# Side-chain chemistry at a minibinder interface with a bacterial core-binding domain

A protein surface that mixes aromatic rings, aliphatic groups and charges poses a double problem. A binder has to shield the nonpolar groups from water while leaving each polar group either solvated or paired with a suitable partner. The target here, a bacterial core-binding (CB) domain-containing protein, presented such a surface to a helical minibinder of 70 residues. All structures and outcomes described were computed, not measured, and real binding may differ.

Target sequence: MTPSIELQFNHYYTQHCKHLKLQGLQPKTIDAYSRAIRRIGEHFQGHLDNLSQEQLVDYFYDLLNRLSWSAVKLDLYGLKFFYTHVLHKSWVDVPMVKPPRCTRIPDIVTVAEALYFS

Starting binder sequence: SNRMISLYFVSQMKSAKNLEELDAIADKFMKVKDERGFAEADAKFAFEVLLKQFKKLREKEEEEDEEDSQ

In silico complex, binder last:
């Protein structure tokens, strides 16, 4: 992280924490949402204001391999708060990047098999 | 096939009416994706749908029902 990027990240993080306190959130929630921004900031080396949808999906997908969905949700809530109150934009406003997808609807038999394979 | 199972979860995620239903689907998706070893592209696509539905339903609940469980 370069010094100028570090200063920008510290400014964003400070604003994030100020808004958390102003919303009157519970201390555990403030801690979780603050940690969410530190974690994603470390991953992207402070570059948080122009993340693409693809970057966000990849980040949270990788995070899901280490944490439970409940824990990932806390990071998602923290990031949404940051986008809303600090960046003033929706975290889904980035251009859509389409993965390869099947264009057909799954068969009813295939769906029944999916329900029984767990 | 794993691709078809992943598309089943995509359909379920799109059908969820609230965060409670989506959470149940998400927990099952994560278990099945790991147990079966979904292809990365398929798992990421389903996860992208999950994120979109999560944001959509979260915003809907924040507008209608702010504080029933804190």
């Amino acid at each position: 992280m370069t010094p100028s990027i570090e200063l920008q990240f510290n400014h964003y993080y400070t604003q994030h924490c100020k808004h958390l306190k102003l919303q009157g959130l519970q201390p555990k929630t403030i801690d979780a949402y603050s940690r969410a921004i530190r974690r994603i900031g470390e991953h992207f080396q402070g570059h948080l204001d122009n993340l693409s949808q693809e970057q966000l999906v990849d980040y949270f997908y990788d995070l899901l391999n280490r944490l439970s969905w409940s824990a990932v949700k806390l990071d998602l809530y923290g990031l949404k708060f940051f986008y809303t109150h600090v960046l003033h934009k929706s975290w889904v406003d980035v251009p859509m990047v389409k993965p390869p997808r099947c264009t057909r609807i799954p068969d009813i038999v295939t769906v029944a098999e999916a329900l029984y394979f767990s | 096939s794993n691709r078809m199972i992943s598309l089943y979860f995509v359909s379920q995620m799109k059908s969820a009416k609230n965060l409670e239903e989506l959470d149940a689907i998400a927990d099952k998706f994560m278990k099945v994706k790991d147990e079966r070893g979904f292809a990365e592209a398929d798992a990421k696509f389903a996860f992208e749908v999950l994120l979109k539905q999560f944001k959509k339903l979260r915003e809907k609940e924040e507008e209608e029902d702010e504080e029933d469980s804190q």

In the starting model, binder helix 3 ran across target residues including Tyr61, Leu64, Trp69 and Tyr77, with salt bridges to the target's Asp58 and Lys80. Helix 2 lay beside it, against target Leu64, Trp69 and Lys73, while helix 1 met the target's C-terminal segment. Each candidate carried one mutation and was compared with the baseline, the best design up to that point.

## Contacts around the target's C-terminal segment and Trp69

The mutation F45A was made in helix 3, and the predicted outcome for binding was no change. The binder's Phe45 had rested against target Pro99, whereas alanine found no lasting partner. Binder Phe54 meanwhile gained a contact with target Trp91, so the lost ring was either unimportant or compensated for. The mutation was not kept.

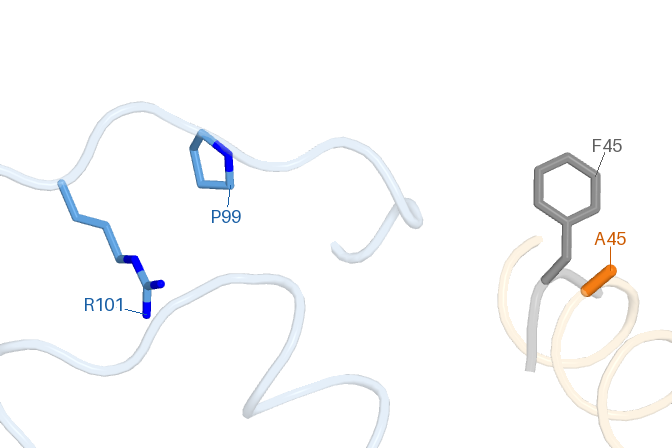
F45A beside target Pro99 and Arg101, with the old side chain in gray, the new one in orange and target residues in blue. These views use one predicted model apiece and draw its polar contacts as dashes; a bond that most other predictions lack is treated as absent in the text.

With I5Q included, the binder was expected to track the baseline closely. Ile5 of binder helix 1 had lain against target Ala114 and Phe117. Glutamine held neither, the pose shifted, and binder Met30 left target Trp69. This small hydrophobic patch appeared to contribute little, and the baseline stood.

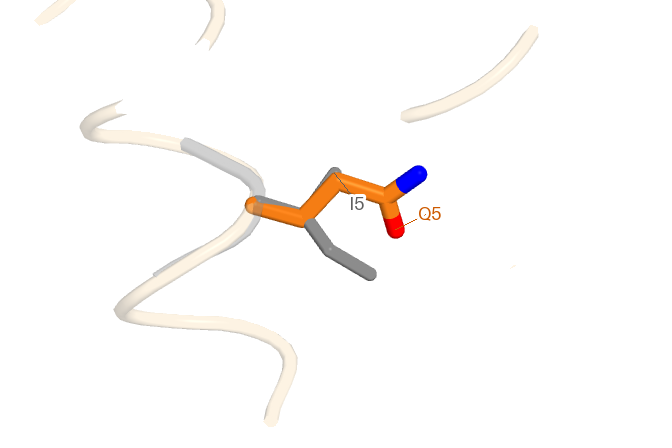
I5Q, with the old binder laid onto the new pose and no target residue near enough to draw.

Against the baseline, the D23I candidate was predicted to bind far more weakly. Asp23 of binder helix 2 had formed a hydrogen bond with target Trp69 and a closely packed salt bridge with target Lys73. Isoleucine can supply neither polar interaction, which probably explains why the candidate could not be placed reliably on the target. Aspartate was retained.

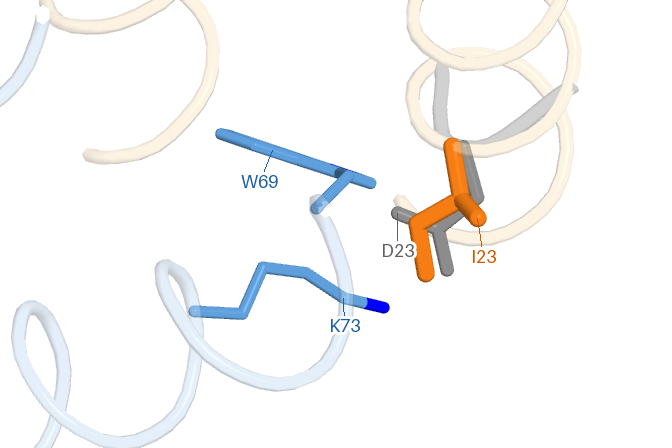
D23I, laid onto the earlier design's pose, with target Trp69 and Lys73.

Introducing A41W into helix 3 left computed binding about the same. The binder's Ala41 had made no persistent contact, and the much larger tryptophan reached target Pro100. Aromatic rings often stack well against proline, but this added contact brought no evident benefit and was not carried forward.

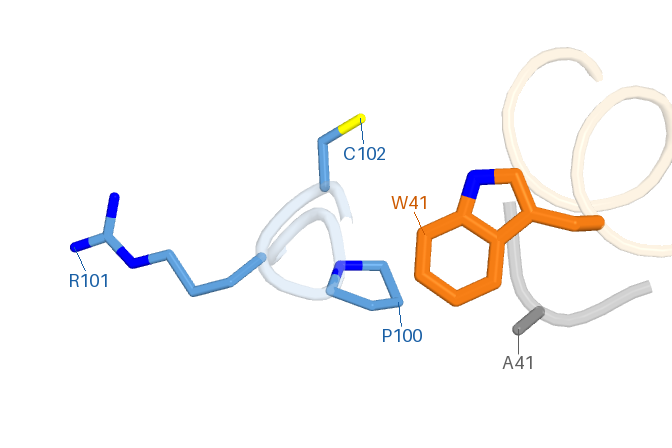
A41W with target Pro100, Arg101 and Cys102.

A binder carrying E35H was predicted to keep pace with the baseline. Glu35 of binder helix 2 had no regular partner, and histidine only grazed target Phe117, while binder Phe54 again picked up target Trp91. The negative charge seemed dispensable at this peripheral position, and the baseline was unchanged.

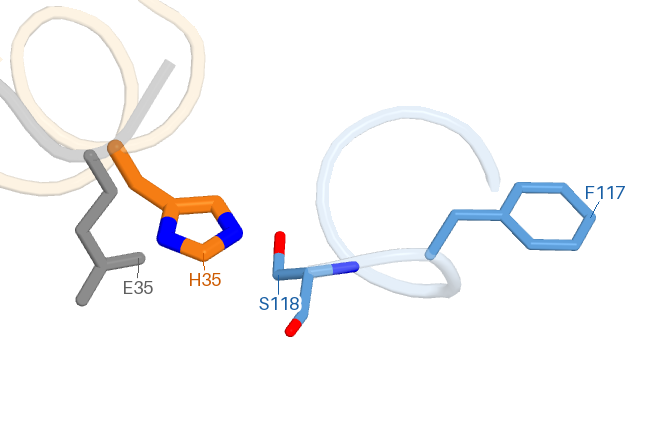
E35H with target Phe117 and Ser118.

The I5Y candidate and the baseline were modelled as binding about equally well. Tyrosine, like glutamine before it, gave up the contacts of binder Ile5 with target Ala114 and Phe117. That such different replacements were both tolerated suggested little reliance on this position, and isoleucine stayed.

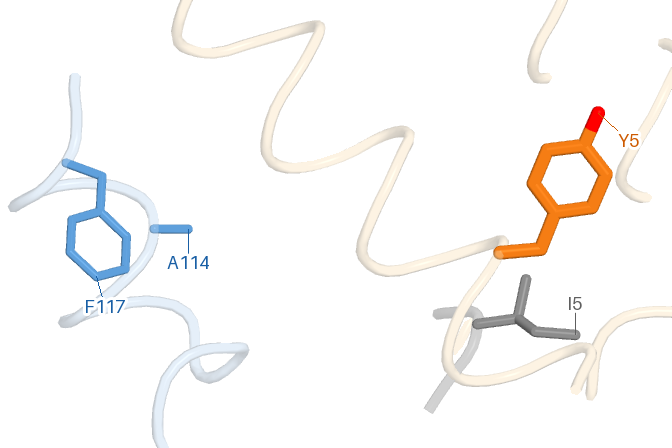
I5Y with target Ala114 and Phe117.

## The target helix bearing Tyr61, Leu64 and Asn65

The mutation K33A was made in helix 2, and the predicted outcome was a large decline in binding. The binder's Lys33 had only brushed target Leu64 and Asn65, yet with alanine no dependable binding arrangement emerged. Such light contacts did not explain the size of the loss. Lysine remained in the baseline.

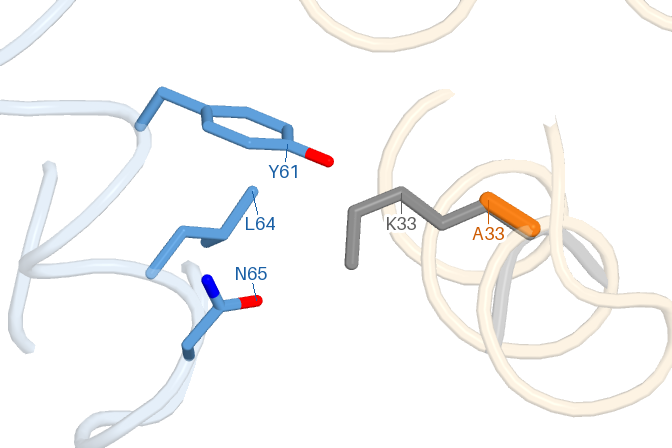
K33A, laid onto the earlier design's pose, with target Tyr61, Leu64 and Asn65.

With M30K included, the binder was expected to outbind the baseline by a wide margin. Met30 of binder helix 2 had made nonpolar contacts with target Leu64 and Trp69. Lysine lay against target Leu64 and Ser68 and donated hydrogen bonds to the target backbone at Leu64 and Leu67, while binder Phe29 also settled against Leu64.

Backbone carbonyls at the end of a helix often lack partners within it. Lysine plausibly suited this spot because its ammonium group could satisfy them while its methylene groups preserved some of the packing of methionine. M30K was carried forward into the new baseline.

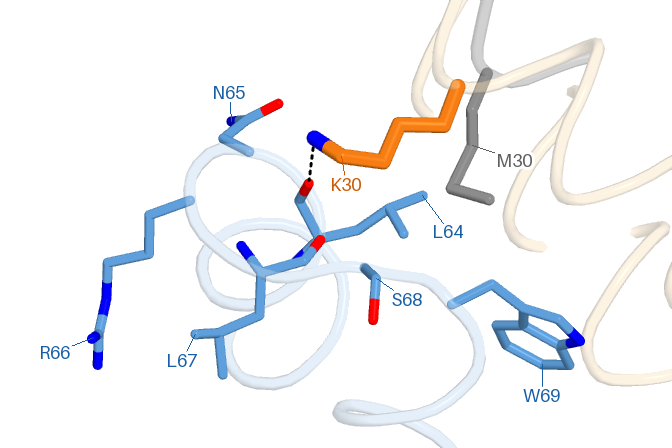
M30K with the target stretch from Leu64 to Trp69.

Compared with this baseline, the F47L candidate was predicted to bind more weakly. Phe47 of binder helix 3 had nestled among target Phe60, Tyr61 and Leu64, and leucine no longer reached Leu64. Binder Lys33 moved against that residue, binder Leu51 exchanged target Trp69 for Val57 and Phe60, and helix 1 lost contacts. The rearrangement apparently failed to make up for the broad aromatic ring, which was retained.

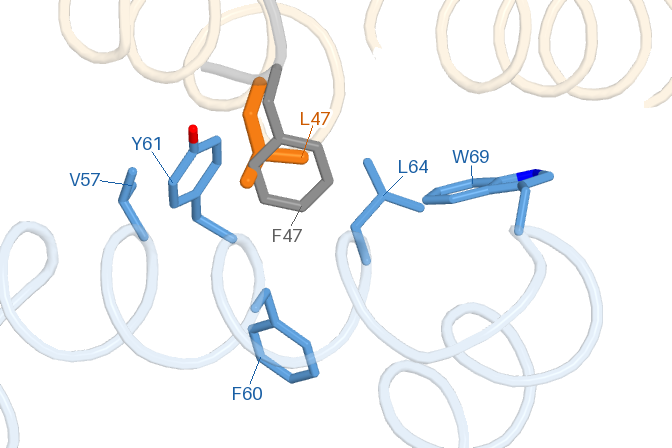
F47L with target Val57, Phe60, Tyr61, Leu64 and Trp69.

Introducing K33Q brought a decline in computed binding. In the current baseline, binder Lys33 formed a hydrogen bond with target Asn65, whereas glutamine merely skimmed target Tyr61 and Asn65. The pose shifted, separating binder Glu40 from Tyr61 and loosening helix 1, although binder Lys55 gained target Val92. Together with the alanine result, this suggested a need for the reach or charge of lysine, which was kept.

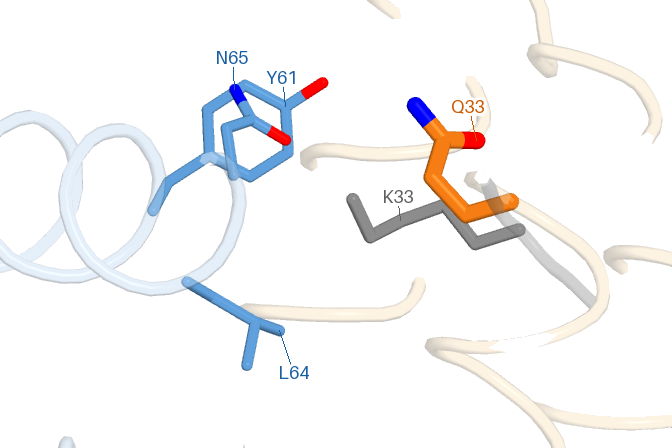
K33Q with target Tyr61, Leu64 and Asn65.

## Binder helix 1 and the surface around target Trp91

As long as Y8H was the only further mutation, the binder was predicted to match the baseline. Tyr8 of binder helix 1 had leaned on target Ala114 and Leu115, and histidine made no lasting contact. In the shifted pose, binder Leu7 and Phe45 also left target Pro106 and Pro99, respectively. The target's C-terminal segment again seemed to matter little, and the mutation was set aside.

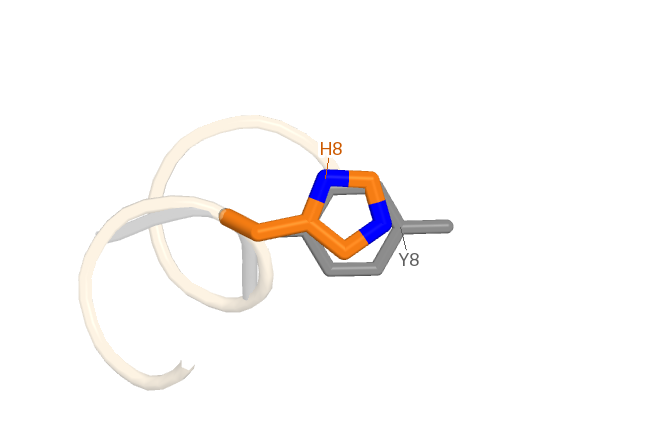
Y8H, with the old binder laid onto the new pose and no target residue close enough to show.

Relative to the baseline, the E59K candidate was expected to bind far more weakly. Glu59 of binder helix 3 had sat near the like-charged target Asp93, so a charge reversal might have seemed favorable, but lysine formed no stable contact. The pose moved, and binder Leu7, Tyr8 and Glu40 lost target Pro106, Leu115 and Tyr61, respectively. The local contacts did not account for so large a loss, and glutamate stayed.

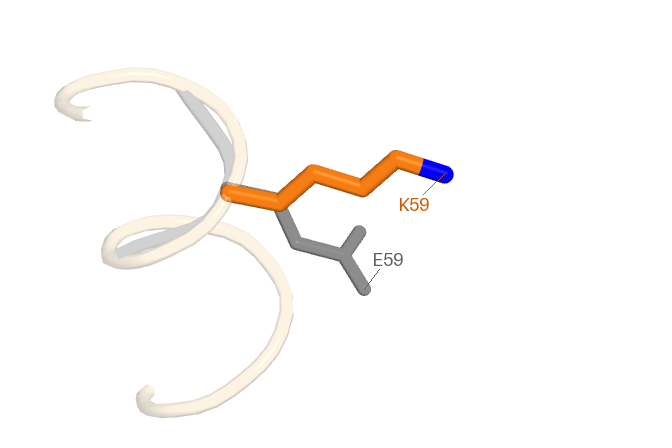
E59K, with the old binder superposed on the new pose and no target residue within drawing range.

The mutation K55M was made in helix 3, with no appreciable change in predicted binding. The binder's Lys55 had lain against target Trp91 and formed a salt bridge with target Asp93. Methionine kept Trp91 and touched target Lys80, amid some repacking of binder Tyr8, Lys33 and Leu51. The salt bridge appeared expendable, but the candidate did not displace the baseline.

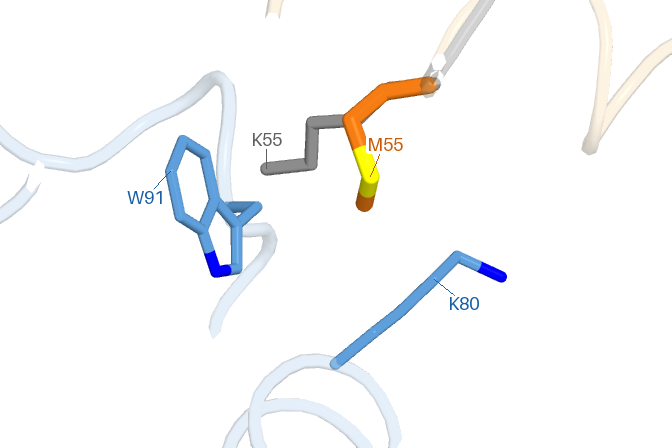
K55M with target Lys80 and Trp91, the old binder laid onto the new pose.

With K55R in place, the binder was modelled as staying level with the baseline. Arginine preserved the positive charge but not the salt bridge to target Asp93, and binder Leu7 lost target Pro106. Lysine, methionine and arginine all contacted target Trp91, suggesting that a long, flexible side chain sufficed here. Lysine was left in place.

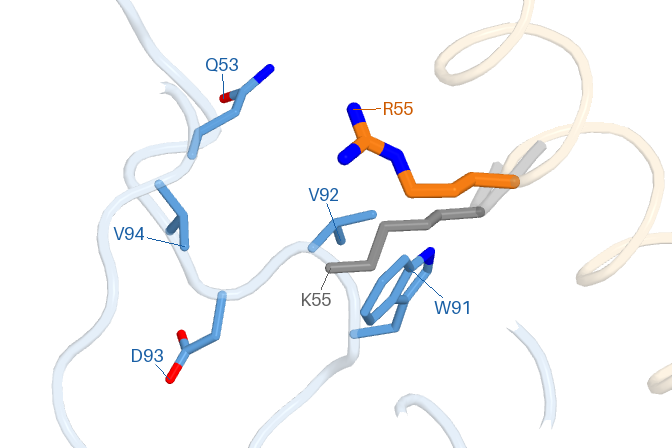
K55R with target Gln53, Trp91, Val92, Asp93 and Val94.

Set against the baseline, the R58V candidate was predicted to bind more tightly. Arg58 of binder helix 3 had contacted target Tyr77 while holding its positive charge near target Lys80. Valine fitted against Tyr77, Lys80 and Trp91 of the target. As the pose adjusted, binder Phe54 gained Trp91, binder Leu51 traded target Trp69 for Val57, and helix 1 shed contacts. Relief of charge repulsion and closer nonpolar packing may both have contributed. R58V joined M30K in the baseline.

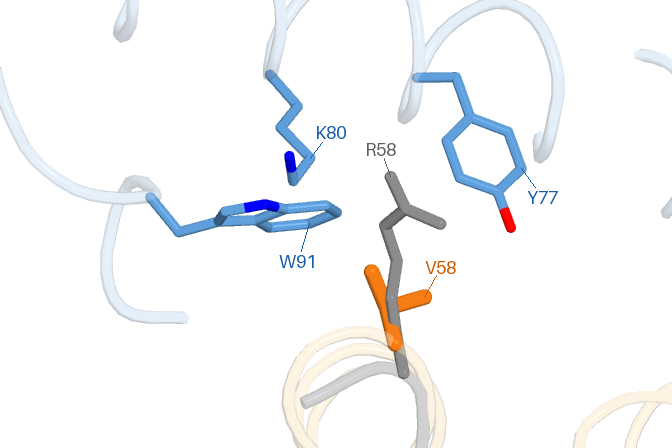
R58V with target Tyr77, Lys80 and Trp91.

Introducing Q12R into helix 1 produced essentially no change in computed binding. Neither the binder's Gln12 nor the arginine replacing it engaged the target consistently, so the added charge presumably remained solvated. The mutation was not adopted.

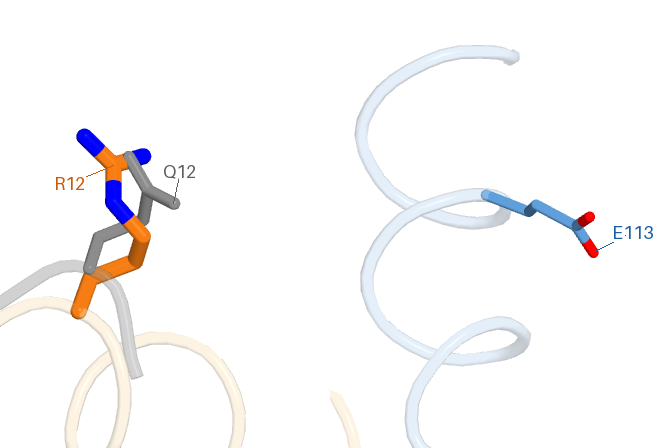
Q12R with target Glu113.

A binder carrying V58F was expected to underperform the baseline. Phenylalanine kept the contacts of binder Val58 with target Tyr77 and Lys80 but lost target Trp91. Since arginine had also missed Trp91, the site seemed to reward a compact shape as well as nonpolar character. Valine was retained.

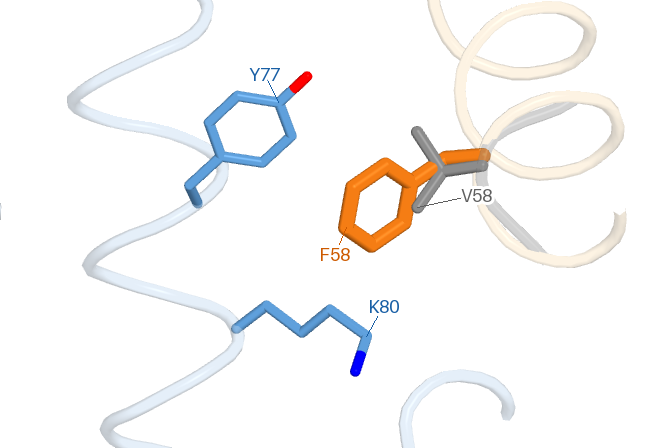
V58F with target Tyr77 and Lys80, the old binder laid onto the new pose.

The Q12I candidate and the baseline were predicted to bind alike. Isoleucine at binder position 12 found no regular partner, as with glutamine and arginine. A shift in pose brought binder Asp23 against target Trp69 and binder Lys30 against target Ser68, without evident advantage, and the baseline stood.

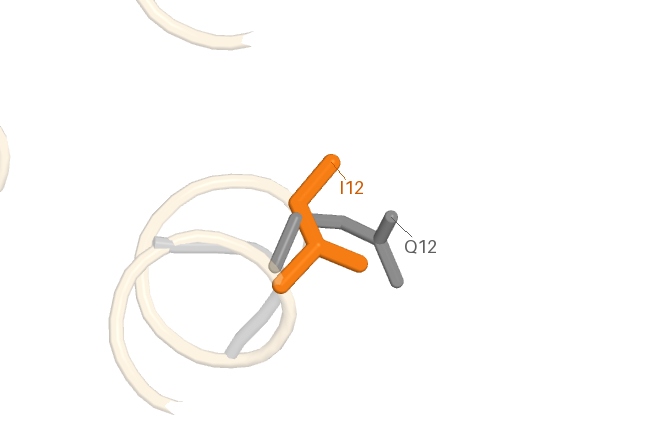
Q12I, with the old binder laid onto the new pose and no target residue near enough to include.

The mutation L7Y was made in helix 1, and the modelled outcome for binding was no change. The binder's Leu7 had no persistent contact in this baseline, and tyrosine, in a shifted pose, only glanced off target Ile105 and Val109. These contacts were probably too slight to matter, and the mutation was not kept.

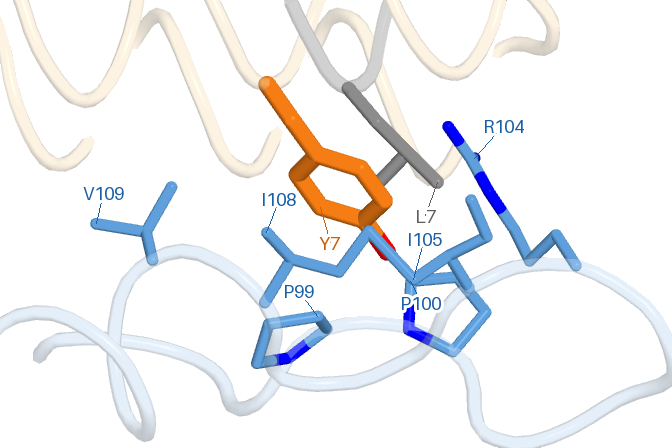
L7Y with target Pro99, Pro100, Arg104, Ile105, Ile108 and Val109.

## The interface as a whole

The best design overall was M30K+R58V. Its interface was modelled with confidence, and it was predicted to bind far better than the starting design.

Final binder sequence: SNRMISLYFVSQMKSAKNLEELDAIADKFKKVKDERGFAEADAKFAFEVLLKQFKKLVEKEEEEDEEDSQ

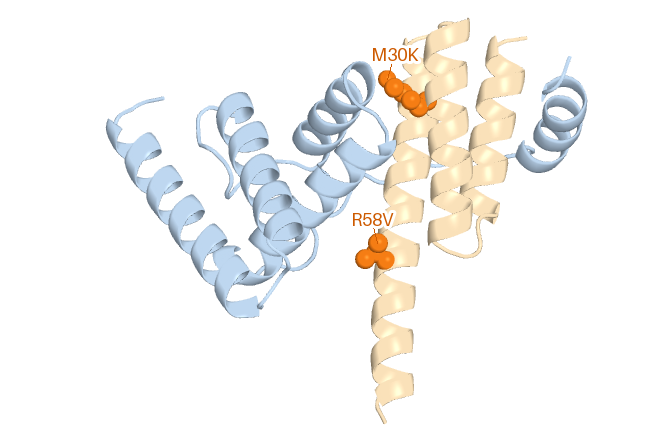
The final complex, with the target in pale blue, the binder in pale orange and the side chains changed by M30K+R58V as orange spheres.

The predictions favored an interface carried by binder helices 2 and 3, with helix 3 supplying the nonpolar center. An aromatic ring at binder position 47 covered target Phe60, Tyr61 and Leu64 better than leucine did, and a small branched side chain at position 58 suited target Tyr77, Lys80 and Trp91. Binder position 55 accepted each long side chain tried against Trp91. Binder Leu50, Leu51 and Phe54 extended the nonpolar surface, flanked by salt bridges from binder Lys44 and Glu62 to target Asp58 and Lys80, although none of these positions was varied.

On helix 2, the predictions favored specific polar partners: aspartate at position 23 for target Trp69 and Lys73, lysine at 30 for the target backbone at Leu64, and lysine at 33 for target Asn65. They disfavored a hydrophobic replacement for binder Asp23, shorter neutral residues at 33, bulk or positive charge at 58 and, for reasons the contacts left unclear, charge reversal at 59. Mutations in helix 1 or facing the target's C-terminal segment made little difference. Predicted binding was best when closely fitting nonpolar side chains covered the target's aromatic surface and charged ones satisfied the polar groups along its edge.